# Reading a Modelled Interface: Flagellar FliJ Protein

The target is the flagellar FliJ protein from Paracoccaceae, and the binder is a small designed protein.

Target sequence: MRWKRRGKTWLRRPDAMPARRRISALKLIQRIKQHEIDGFAARMTAIRAEQGALHQELEALQTRVETEGHVTSPEVAPYLAGFLRAVEARRTLLNEQLAALDKKAAGLEAQLLGSYREAKTNDAALDSSLDQQRQHETRQETAETEEIARNVYLRHRRT

Starting binder: MSEEDDEERKEDLKFLAYLKSRFDKAKKRLEEADDDDDDDDDEKKEEFERDITKLRYVITELLLEYEEEVEEEE

A model of the two together, with the target as the first chain:
């Protein structure tokens, strides 16, 4: 036995795309989007912390060069060159790591912004669907109240 | 067949396409999270997977209802 469409009213028509299933799907998407946003935000926070740590290490390295990076006698000069070469190697590595983190952060910012915009679009669709459902329920309540009032009136005419 | 039925079907198709697009993106991001070894909240991941699975079931159910209506027109 196949189910048939029962008319043109909103209540009888939504069998093909029930308002409750539409709302349920939009709520699922809303939760899915929130999970994605939370994940991107947590990864961003971790990257910002790593960037901060690398910047602090670069500052400490520069301070060490300013404090220890001068010749006090000819006998120290060969050791100073080795120290400065080690510092430059470390600075190069830290800057390469920062560049990689900066690129990763930029990618995550784009993903976070994209997911946020998609979430707002979905929220608008959900709000619209909920408002339409509320208006439909109000029309049904009004129609039921009018039917009850008519039935009470018809009963009193029999007196 | 009325024009109202045709417009409703077009809106239903647009909504199904939207749902499919959101489902595909969510699955892709789930697969990306599996490649990330830093996954320390298994309960949140399981809930995310369940929500994606529920979305797939809703899409499937809506597709079956849509296909049944198209067959009745023939």
């Amino acid at each position: 036995m196949r189910w048939k469409r029962r008319g043109k009213t909103w209540l009888r028509r939504p069998d093909a795309m029930p308002a409750r299933r539409r709302i349920s799907a939009l709520k699922l998407i809303q939760r899915i989007k929130q999970h994605e946003i939370d994940g991107f935000a947590a990864r961003m926070t971790a990257i910002r912390a790593e960037q901060g740590a690398l910047h602090q290490e670069l500052e400490a390295l520069q301070t060490r060069v300013e404090t220890e990076g001068h010749v006090t006698s000819p006998e120290v000069a060969p050791y100073l060159a080795g120290f400065l070469r080690a510092v430059e190697a470390r600075r190069t590595l830290l800057n390469e790591q920062l560049a990689a983190l900066d690129k990763k952060a930029a990618g995550l910012e784009a993903q976070l912004l994209g997911s946020y915009r998609e979430a707002k679009t979905n929220d608008a669709a959900l709000d619209s669907s909920l408002d339409q459902q509320r208006q439909h329920e109000t029309r049904q309540e009004t129609a039921e109240t009018e039917e009850i009032a008519r039935n009470v009136y018809l009963r009193h005419r029999r007196t | 067949m009325s024009e109202e039925d045709d417009e409703e079907r077009k809106e239903d198709l647009k909504f199904l396409a939207y749902l499919k697009s959101r489902f595909d993106k969510a699955k892709k991001r789930l697969e990306e999270a599996d490649d990330d070894d830093d996954d320390d909240d298994d309960e949140k991941k399981e809930e995310f997977e369940r929500d994606i699975t529920k979305l797939r079931y809703v899409i499937t159910e809506l597709l079956l209802e849509y296909e049944e209506e198209v067959e009745e027109e023939e």

Every structure and every outcome described here is computed by a model; none has been measured in an experiment.

## 1. Y66F

What happens when a tyrosine loses its hydroxyl group at a place that does not meet the target? Tyr66 sits on the binder's second helix, and in the starting design, our first reference, it has no lasting contact with the target. The substitution Y66F keeps the aromatic ring and removes the polar tip.

Prediction: the predicted effect is neutral, and the reference stays. Phe66 also makes no lasting target contact. Elsewhere, binder Lys25 comes near target Lys33, and binder Phe48 loses its touch on target Glu36. A likely reason for the flat result is that the changed atom lies away from the interface.

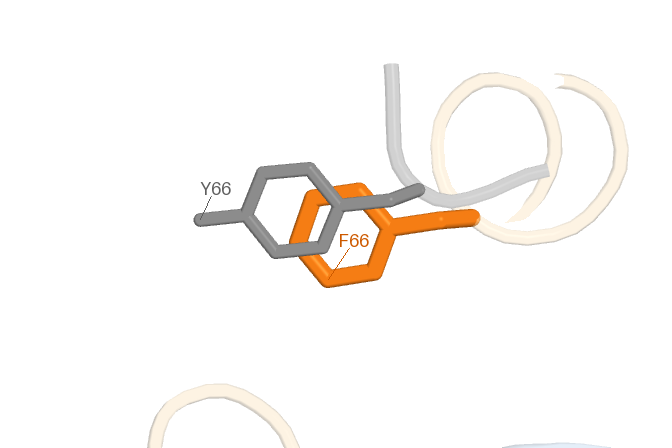
Y66F, with the old side chain in gray and the new one in orange; target residues would be blue, but none is close enough to be drawn. The close-ups each come from a single predicted structure, whose polar contacts are dashed; a bond that most other predictions lack is treated as absent in the text.

## 2. L19K/A26V

Can the first helix carry a lysine where it now has a leucine? Binder Leu19 rests against target Ala25. The candidate joins L19K with a second substitution, A26V, at a binder alanine that only grazes target Ile32 and Glu36.

Prediction: the predicted effect is strongly negative, and the reference stays. The model no longer places the binder with confidence, so there are no new contacts to read. One plausible inference is that a charged lysine is a poor replacement for an oily leucine beside an alanine. But A26V came along too, and this candidate cannot separate the two.

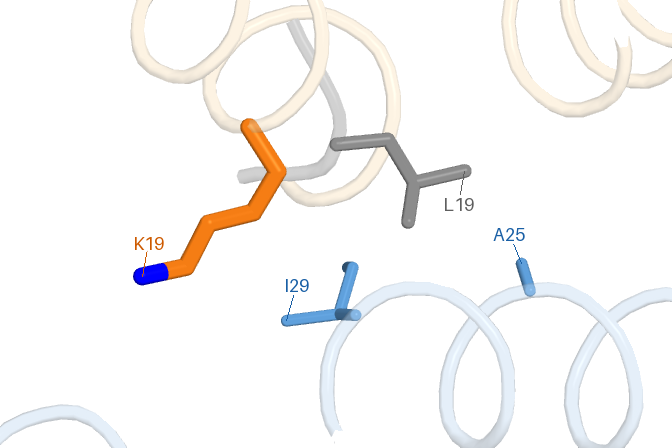
L19K, laid onto the earlier design's pose, with target Ala25 and Ile29.

## 3. E69A

Does a glutamate near the end of the second helix need its charge? Binder Glu69 lies against target Ala16, in a loop, and forms no salt bridge there. E69A trims the side chain to a single methyl group.

Prediction: the predicted effect is neutral, and the reference stays. Ala69 still touches target Ala16. Binder Glu73 picks up a salt bridge with target Arg13, while Lys25 again nears target Lys33 and Phe48 again lets go of target Glu36. Since the old contact was with an uncharged alanine, the glutamate's charge probably had little to do at this spot.

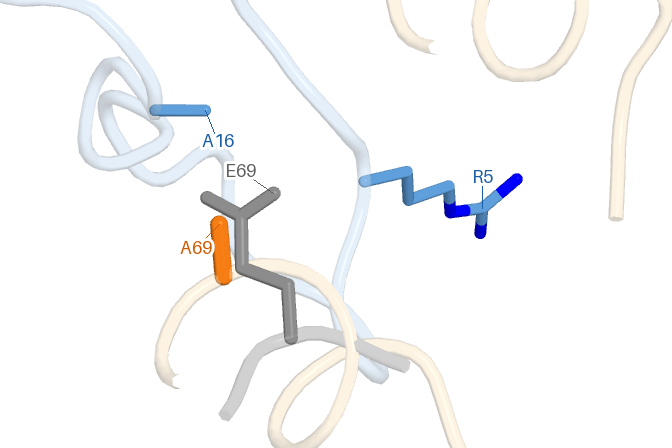
E69A, with target Arg5 and Ala16.

## 4. L55K

What if a lysine replaces a leucine that meets several target residues at once? Binder Leu55, on the second helix, nestles against target Ala25, Leu28, Ile29 and Ile32. L55K is the only substitution here.

Prediction: the predicted effect is strongly negative, and the reference stays. The binder loses its confident placement, so Lys55 has no dependable contacts to describe. With nothing else changed, the loss belongs to this position. The likely reason is polarity: a charged side chain is a poor match for a largely oily surface.

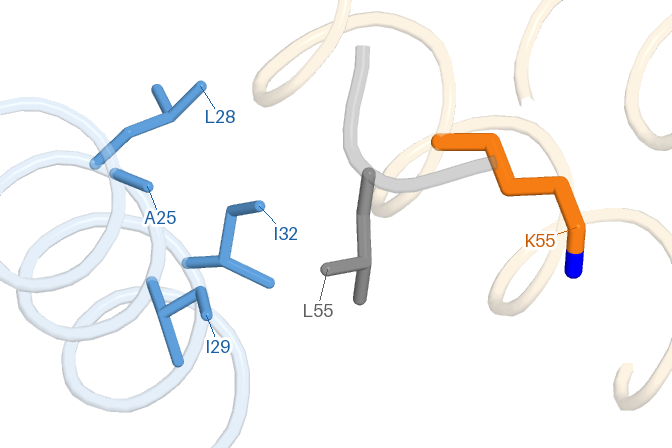
L55K, with target Ala25, Leu28, Ile29 and Ile32.

## 5. D51T

Is a salt bridge worth more than the ordinary contact around it? Binder Asp51, on the second helix, pairs with target Arg31 and also touches Ile32. D51T removes the negative charge and leaves a small side chain with both a methyl and a hydroxyl group.

Prediction: the predicted effect is neutral, and the reference stays. Thr51 gives up the salt bridge but touches target Leu28, Arg31 and Ile32, while binder Ala26 now reaches Ile32. Perhaps the contact that threonine keeps with its oily neighbors makes up for the missing charge pair.

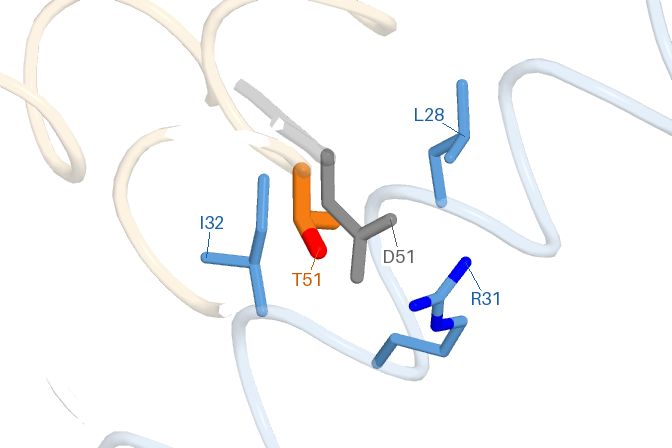
D51T, with target Leu28, Arg31 and Ile32.

## 6. E69D/E71S

Would a shorter acid do the same work at position 69? Binder Glu69 touches target Ala16, as before. The candidate pairs E69D with E71S, which replaces a nearby glutamate that has no lasting target contact.

Prediction: the predicted effect is neutral, and the reference stays. Neither Asp69 nor Ser71 holds a lasting contact with the target, and Phe48 loses its touch on target Glu36. Aspartate's shorter reach may explain the lost contact with Ala16. That loss leaves the ranking about where it was, which suggests that the contact contributes little.

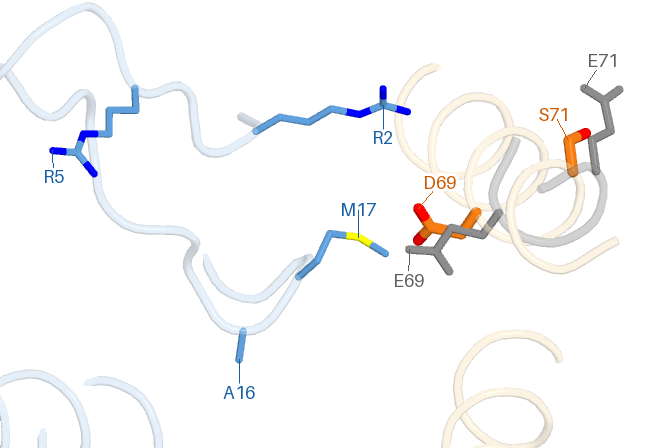
E69D and E71S, with target Arg2, Arg5, Ala16 and Met17.

## 7. E8D

How much does reach matter when the charge stays the same? Binder Glu8, near the start of the first helix, forms a salt bridge with target Arg13. E8D keeps the acid but shortens its side chain.

Prediction: the predicted effect is neutral, and the reference stays. Asp8 no longer shows the bridge to Arg13 and instead lies against target Arg2. The shorter side chain may account for the change of partner. Either way, the acid remains in an arginine-rich neighborhood.

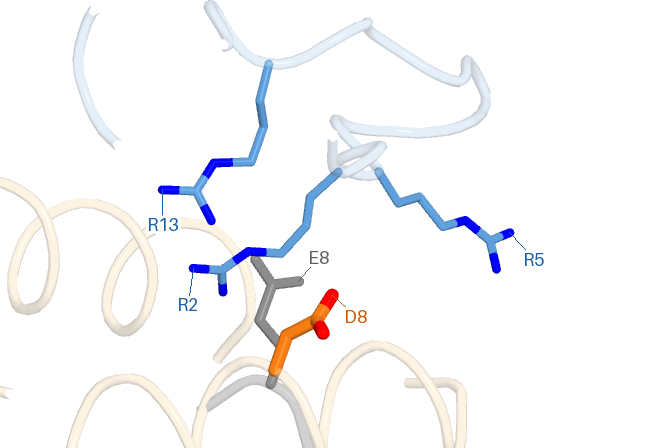
E8D, with target Arg2, Arg5 and Arg13.

## 8. K44S/I52W

If an oily contact is good, is a bigger one better? Binder Ile52, on the second helix, sits against target Ile32. The candidate combines I52W with K44S, the latter at a lysine with no lasting target contact.

Prediction: the predicted effect is strongly negative, and the reference stays. Confidence in the binder's placement is lost, and no new contacts can be trusted. Tryptophan is much bulkier than isoleucine, so crowding is a reasonable suspicion. Even so, the two substitutions were never tried apart.

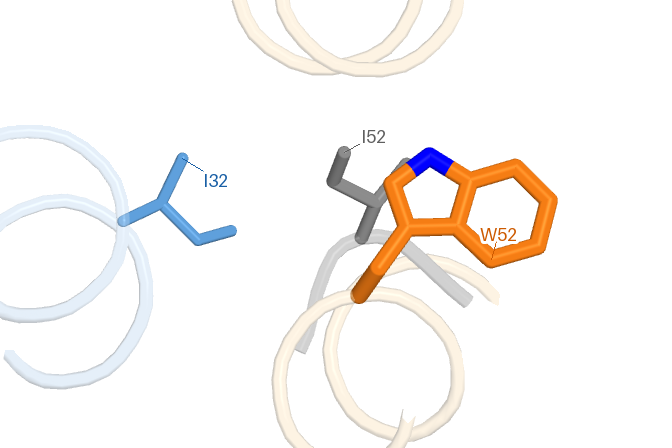
I52W, with target Ile32.

## 9. D12L/E65Y

What follows when two acids give way to larger or oilier side chains? Binder Asp12, on the first helix, touches target Met17. Binder Glu65, on the second, touches target Arg21 and forms a salt bridge with it. The substitutions are D12L and E65Y.

Prediction: the predicted effect is neutral, and the reference stays. Leu12 has no lasting target contact, while Tyr65 leaves Arg21 and settles against Met17. Binder Phe15 also gains target Ala25. The new oily and aromatic contacts may offset the lost charge pair, though the pairing could hide opposing effects.

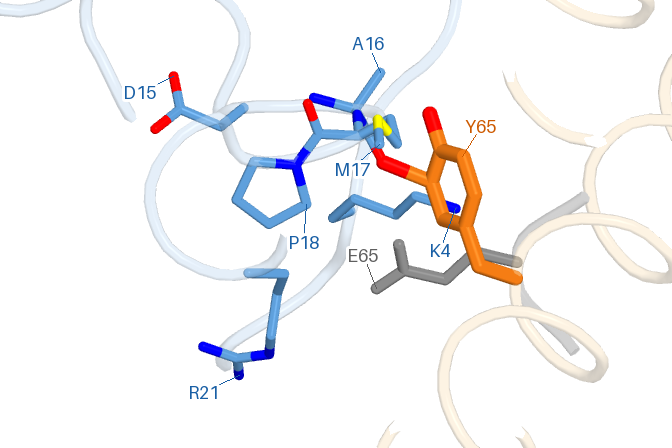
E65Y, with target Lys4, Asp15, Ala16, Met17, Pro18 and Arg21.

## 10. L55Q

Does position 55 object to charge alone, or to polarity more broadly? Binder Leu55 still meets target Ala25, Leu28, Ile29 and Ile32. L55Q brings in a side chain that is polar but uncharged.

Prediction: the predicted effect is strongly negative, and the reference stays. Once more the model cannot settle the binder on the target. Because uncharged glutamine fares as badly as lysine, repulsion between charges is not enough to explain both. Loss of an oily side chain is the simpler inference.

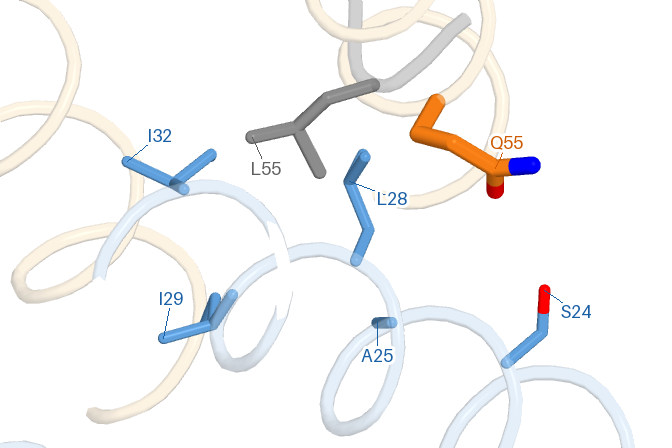
L55Q, with target Ser24, Ala25, Leu28, Ile29 and Ile32.

## 11. R22N

Should an arginine stay where it has both a friend and a rival? Binder Arg22, on the first helix, forms a salt bridge with target Glu118 and touches Ile29, but it also lies near positively charged Lys33. R22N makes the side chain shorter and neutral.

Prediction: the predicted effect is positive, and this candidate becomes the reference, carrying Asn22 forward. Asn22 keeps its contact with target Ile29 and forms a hydrogen bond with Lys33, while the bridge to Glu118 is gone. Binder Phe15 also reaches target Ala25. Relief of the repulsion between like charges is a likely reason.

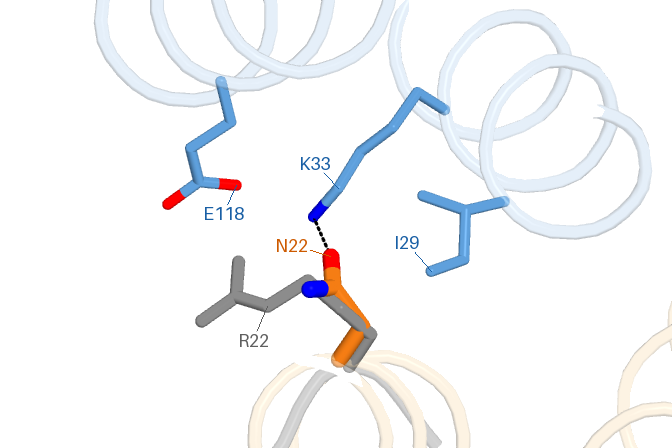
R22N, with target Ile29, Lys33 and Glu118.

## 12. E65Q

Can a neutral side chain stand in for an acid beside an arginine? In the new reference, binder Glu65 forms a salt bridge with target Arg21. E65Q keeps a similar size and shape but removes the charge.

Prediction: the predicted effect is neutral, and the reference stays. Gln65 forms a hydrogen bond with the same Arg21, and binder Leu19 now touches target Ile29. The likely reason is that a polar link to the arginine survives the loss of charge.

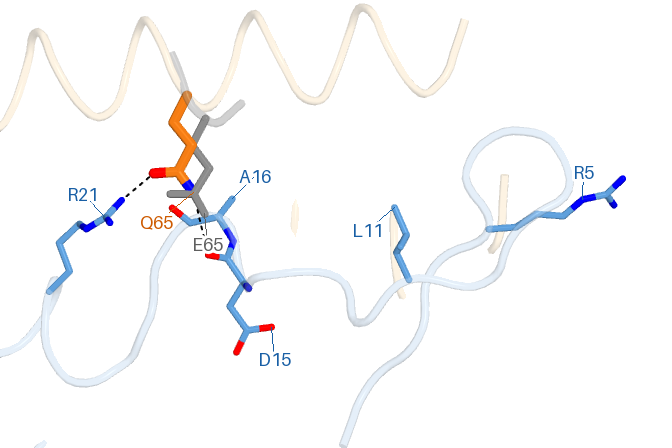
E65Q, with target Arg5, Leu11, Asp15, Ala16 and Arg21.

## 13. L55N/E61D

Would a smaller polar residue be easier to accept at position 55? In this reference, binder Leu55 rests on target Ile29 and Ile32, and binder Glu61 forms a salt bridge with target Arg21. The candidate makes L55N and E61D together.

Prediction: the predicted effect is strongly negative, and the reference stays. No trustworthy placement remains from which to read contacts. Asparagine, like the lysine and glutamine tried earlier, puts a polar group where an oily one had been. That fits the pattern, but E61D may have contributed.

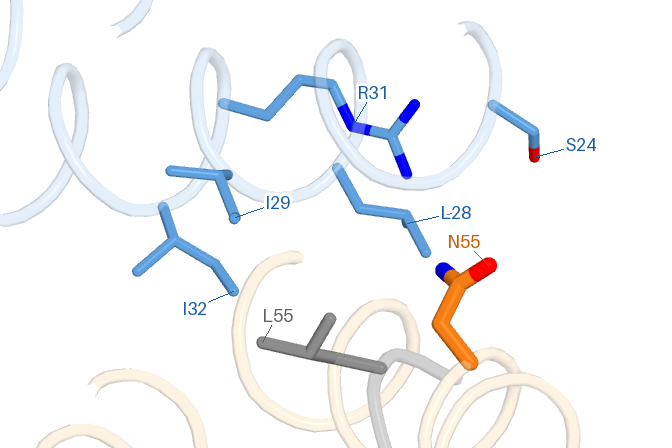
L55N, laid onto the earlier design's pose, with target Ser24, Leu28, Ile29, Arg31 and Ile32.

## 14. L19R/E68Q

Does arginine suit position 19, given its longer side chain? Binder Leu19 touches target Ala25, while binder Glu68 makes only a faint contact with target Arg6. The substitutions are L19R and E68Q.

Prediction: the predicted effect is strongly negative, and the reference stays. The binder again has no confident placement. As with lysine at this position, a positive charge has replaced an oily side chain, which is the likelier source of trouble. Both candidates carried a companion substitution, so some doubt remains.

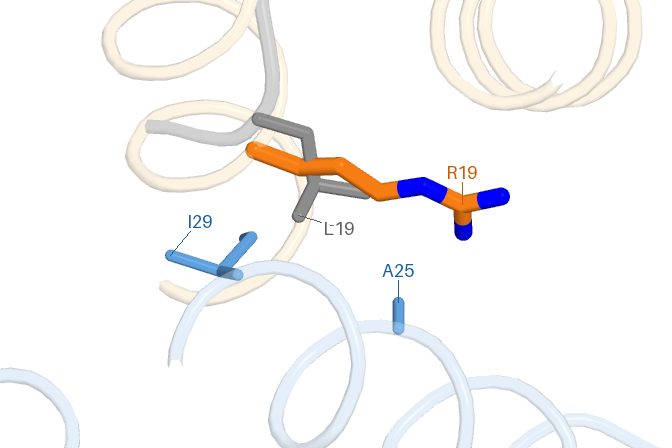
L19R, with target Ala25 and Ile29.

## 15. Y66F

Does a substitution behave differently once its surroundings have changed? Y66F returns, now in the reference that carries Asn22. Binder Tyr66 still has no lasting contact with the target.

Prediction: the predicted effect is neutral, and the reference stays. Phe66 makes no lasting target contact either. The same inference holds in both backgrounds: a hydroxyl group away from the interface has little influence on it.

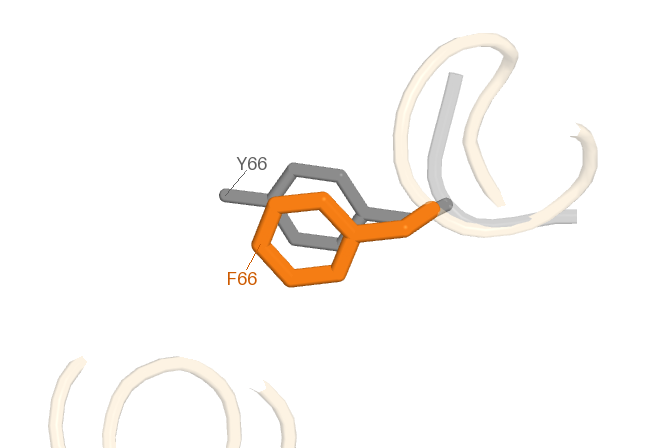
Y66F in the newer reference, with no target residue close enough to be drawn.

## 16. E65D

What if position 65 keeps its acid but loses some length? Binder Glu65 forms a salt bridge with target Arg21. E65D retains the negative charge on a shorter side chain.

Prediction: the predicted effect is neutral, and the reference stays. Asp65 forms salt bridges with both target Arg12 and Arg21. The extra bridge brings no visible gain in ranking, and the contacts do not explain why.

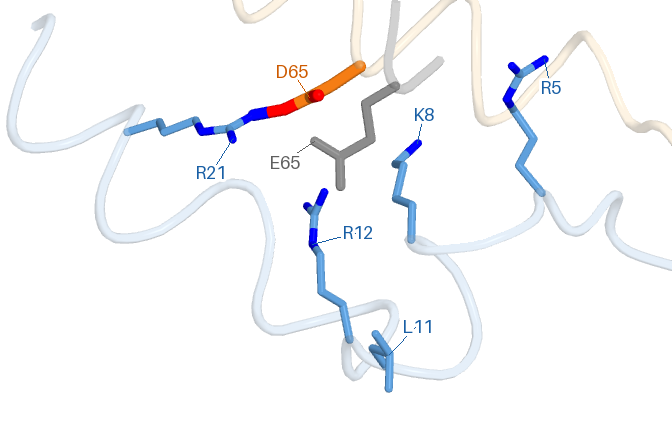
E65D, with target Arg5, Lys8, Leu11, Arg12 and Arg21.

## 17. D39S/K54E

What changes when a side chain's charge is reversed beside an arginine? Binder Lys54, on the second helix, touches target Leu28 but lies near positively charged Arg31. The candidate combines K54E with D39S, a loop substitution at a residue without lasting target contact.

Prediction: the predicted effect is positive, and both substitutions enter the reference. Glu54 keeps its contact with target Leu28 and forms a salt bridge with Arg31; Ser39 still has no lasting contact. Binder Leu19 gains target Ile29, while Phe48 loses Ile32. Turning repulsion into attraction at position 54 is the likely reason, though D39S was not tested separately.

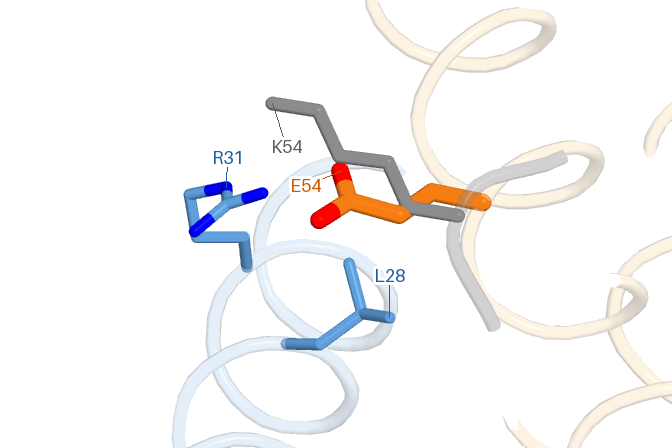
K54E, with target Leu28 and Arg31.

## The final design

The last reference is the best design overall, with a better predicted ranking than the start. It carries R22N, D39S and K54E.

Final binder: MSEEDDEERKEDLKFLAYLKSNFDKAKKRLEEADDDDDSDDDEKKEEFERDITELRYVITELLLEYEEEVEEEE

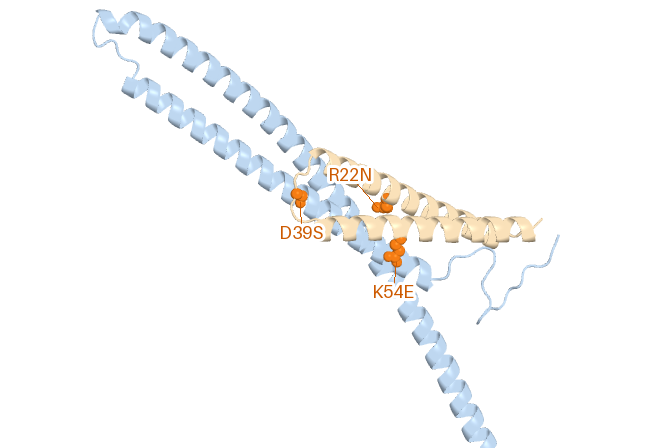
The whole final complex, with the target in pale blue, the binder in pale orange, and the side chains that differ from the start as orange spheres.

## What this target wants from a binder

The predictions favor an oily center framed by well-matched charges. Binder Leu55 is the clearest anchor, meeting target Leu28, Ile29 and Ile32 in the final model. Lysine and glutamine each fail there alone, and asparagine fails alongside E61D, so polar side chains are best avoided. Leu19, against target Ala25 and Ile29, also appears to need an oily side chain; lysine and arginine both fare badly, though each had a companion. Ile52 calls for caution with bulk, since tryptophan was tried only with K44S. Phe15 and Leu62 add further modelled oily contacts, but neither was varied.

Around that center, the target's many arginines and lysines favor acidic or neutral polar partners. At position 22, neutral asparagine beats arginine near target Lys33. At position 54, glutamate is the expected choice beside target Arg31, with some credit possibly due to D39S.

Not every charge pair is essential. Position 65 tolerates glutamate, glutamine and aspartate, and also tyrosine in a paired test. Positions 8 and 51 each lose a salt bridge without a clear change in ranking. Position 69 is equally forgiving, and so is position 66, which lies away from the target. The predictions therefore favor protecting the oily contacts first, then removing positive charges that face the target's own.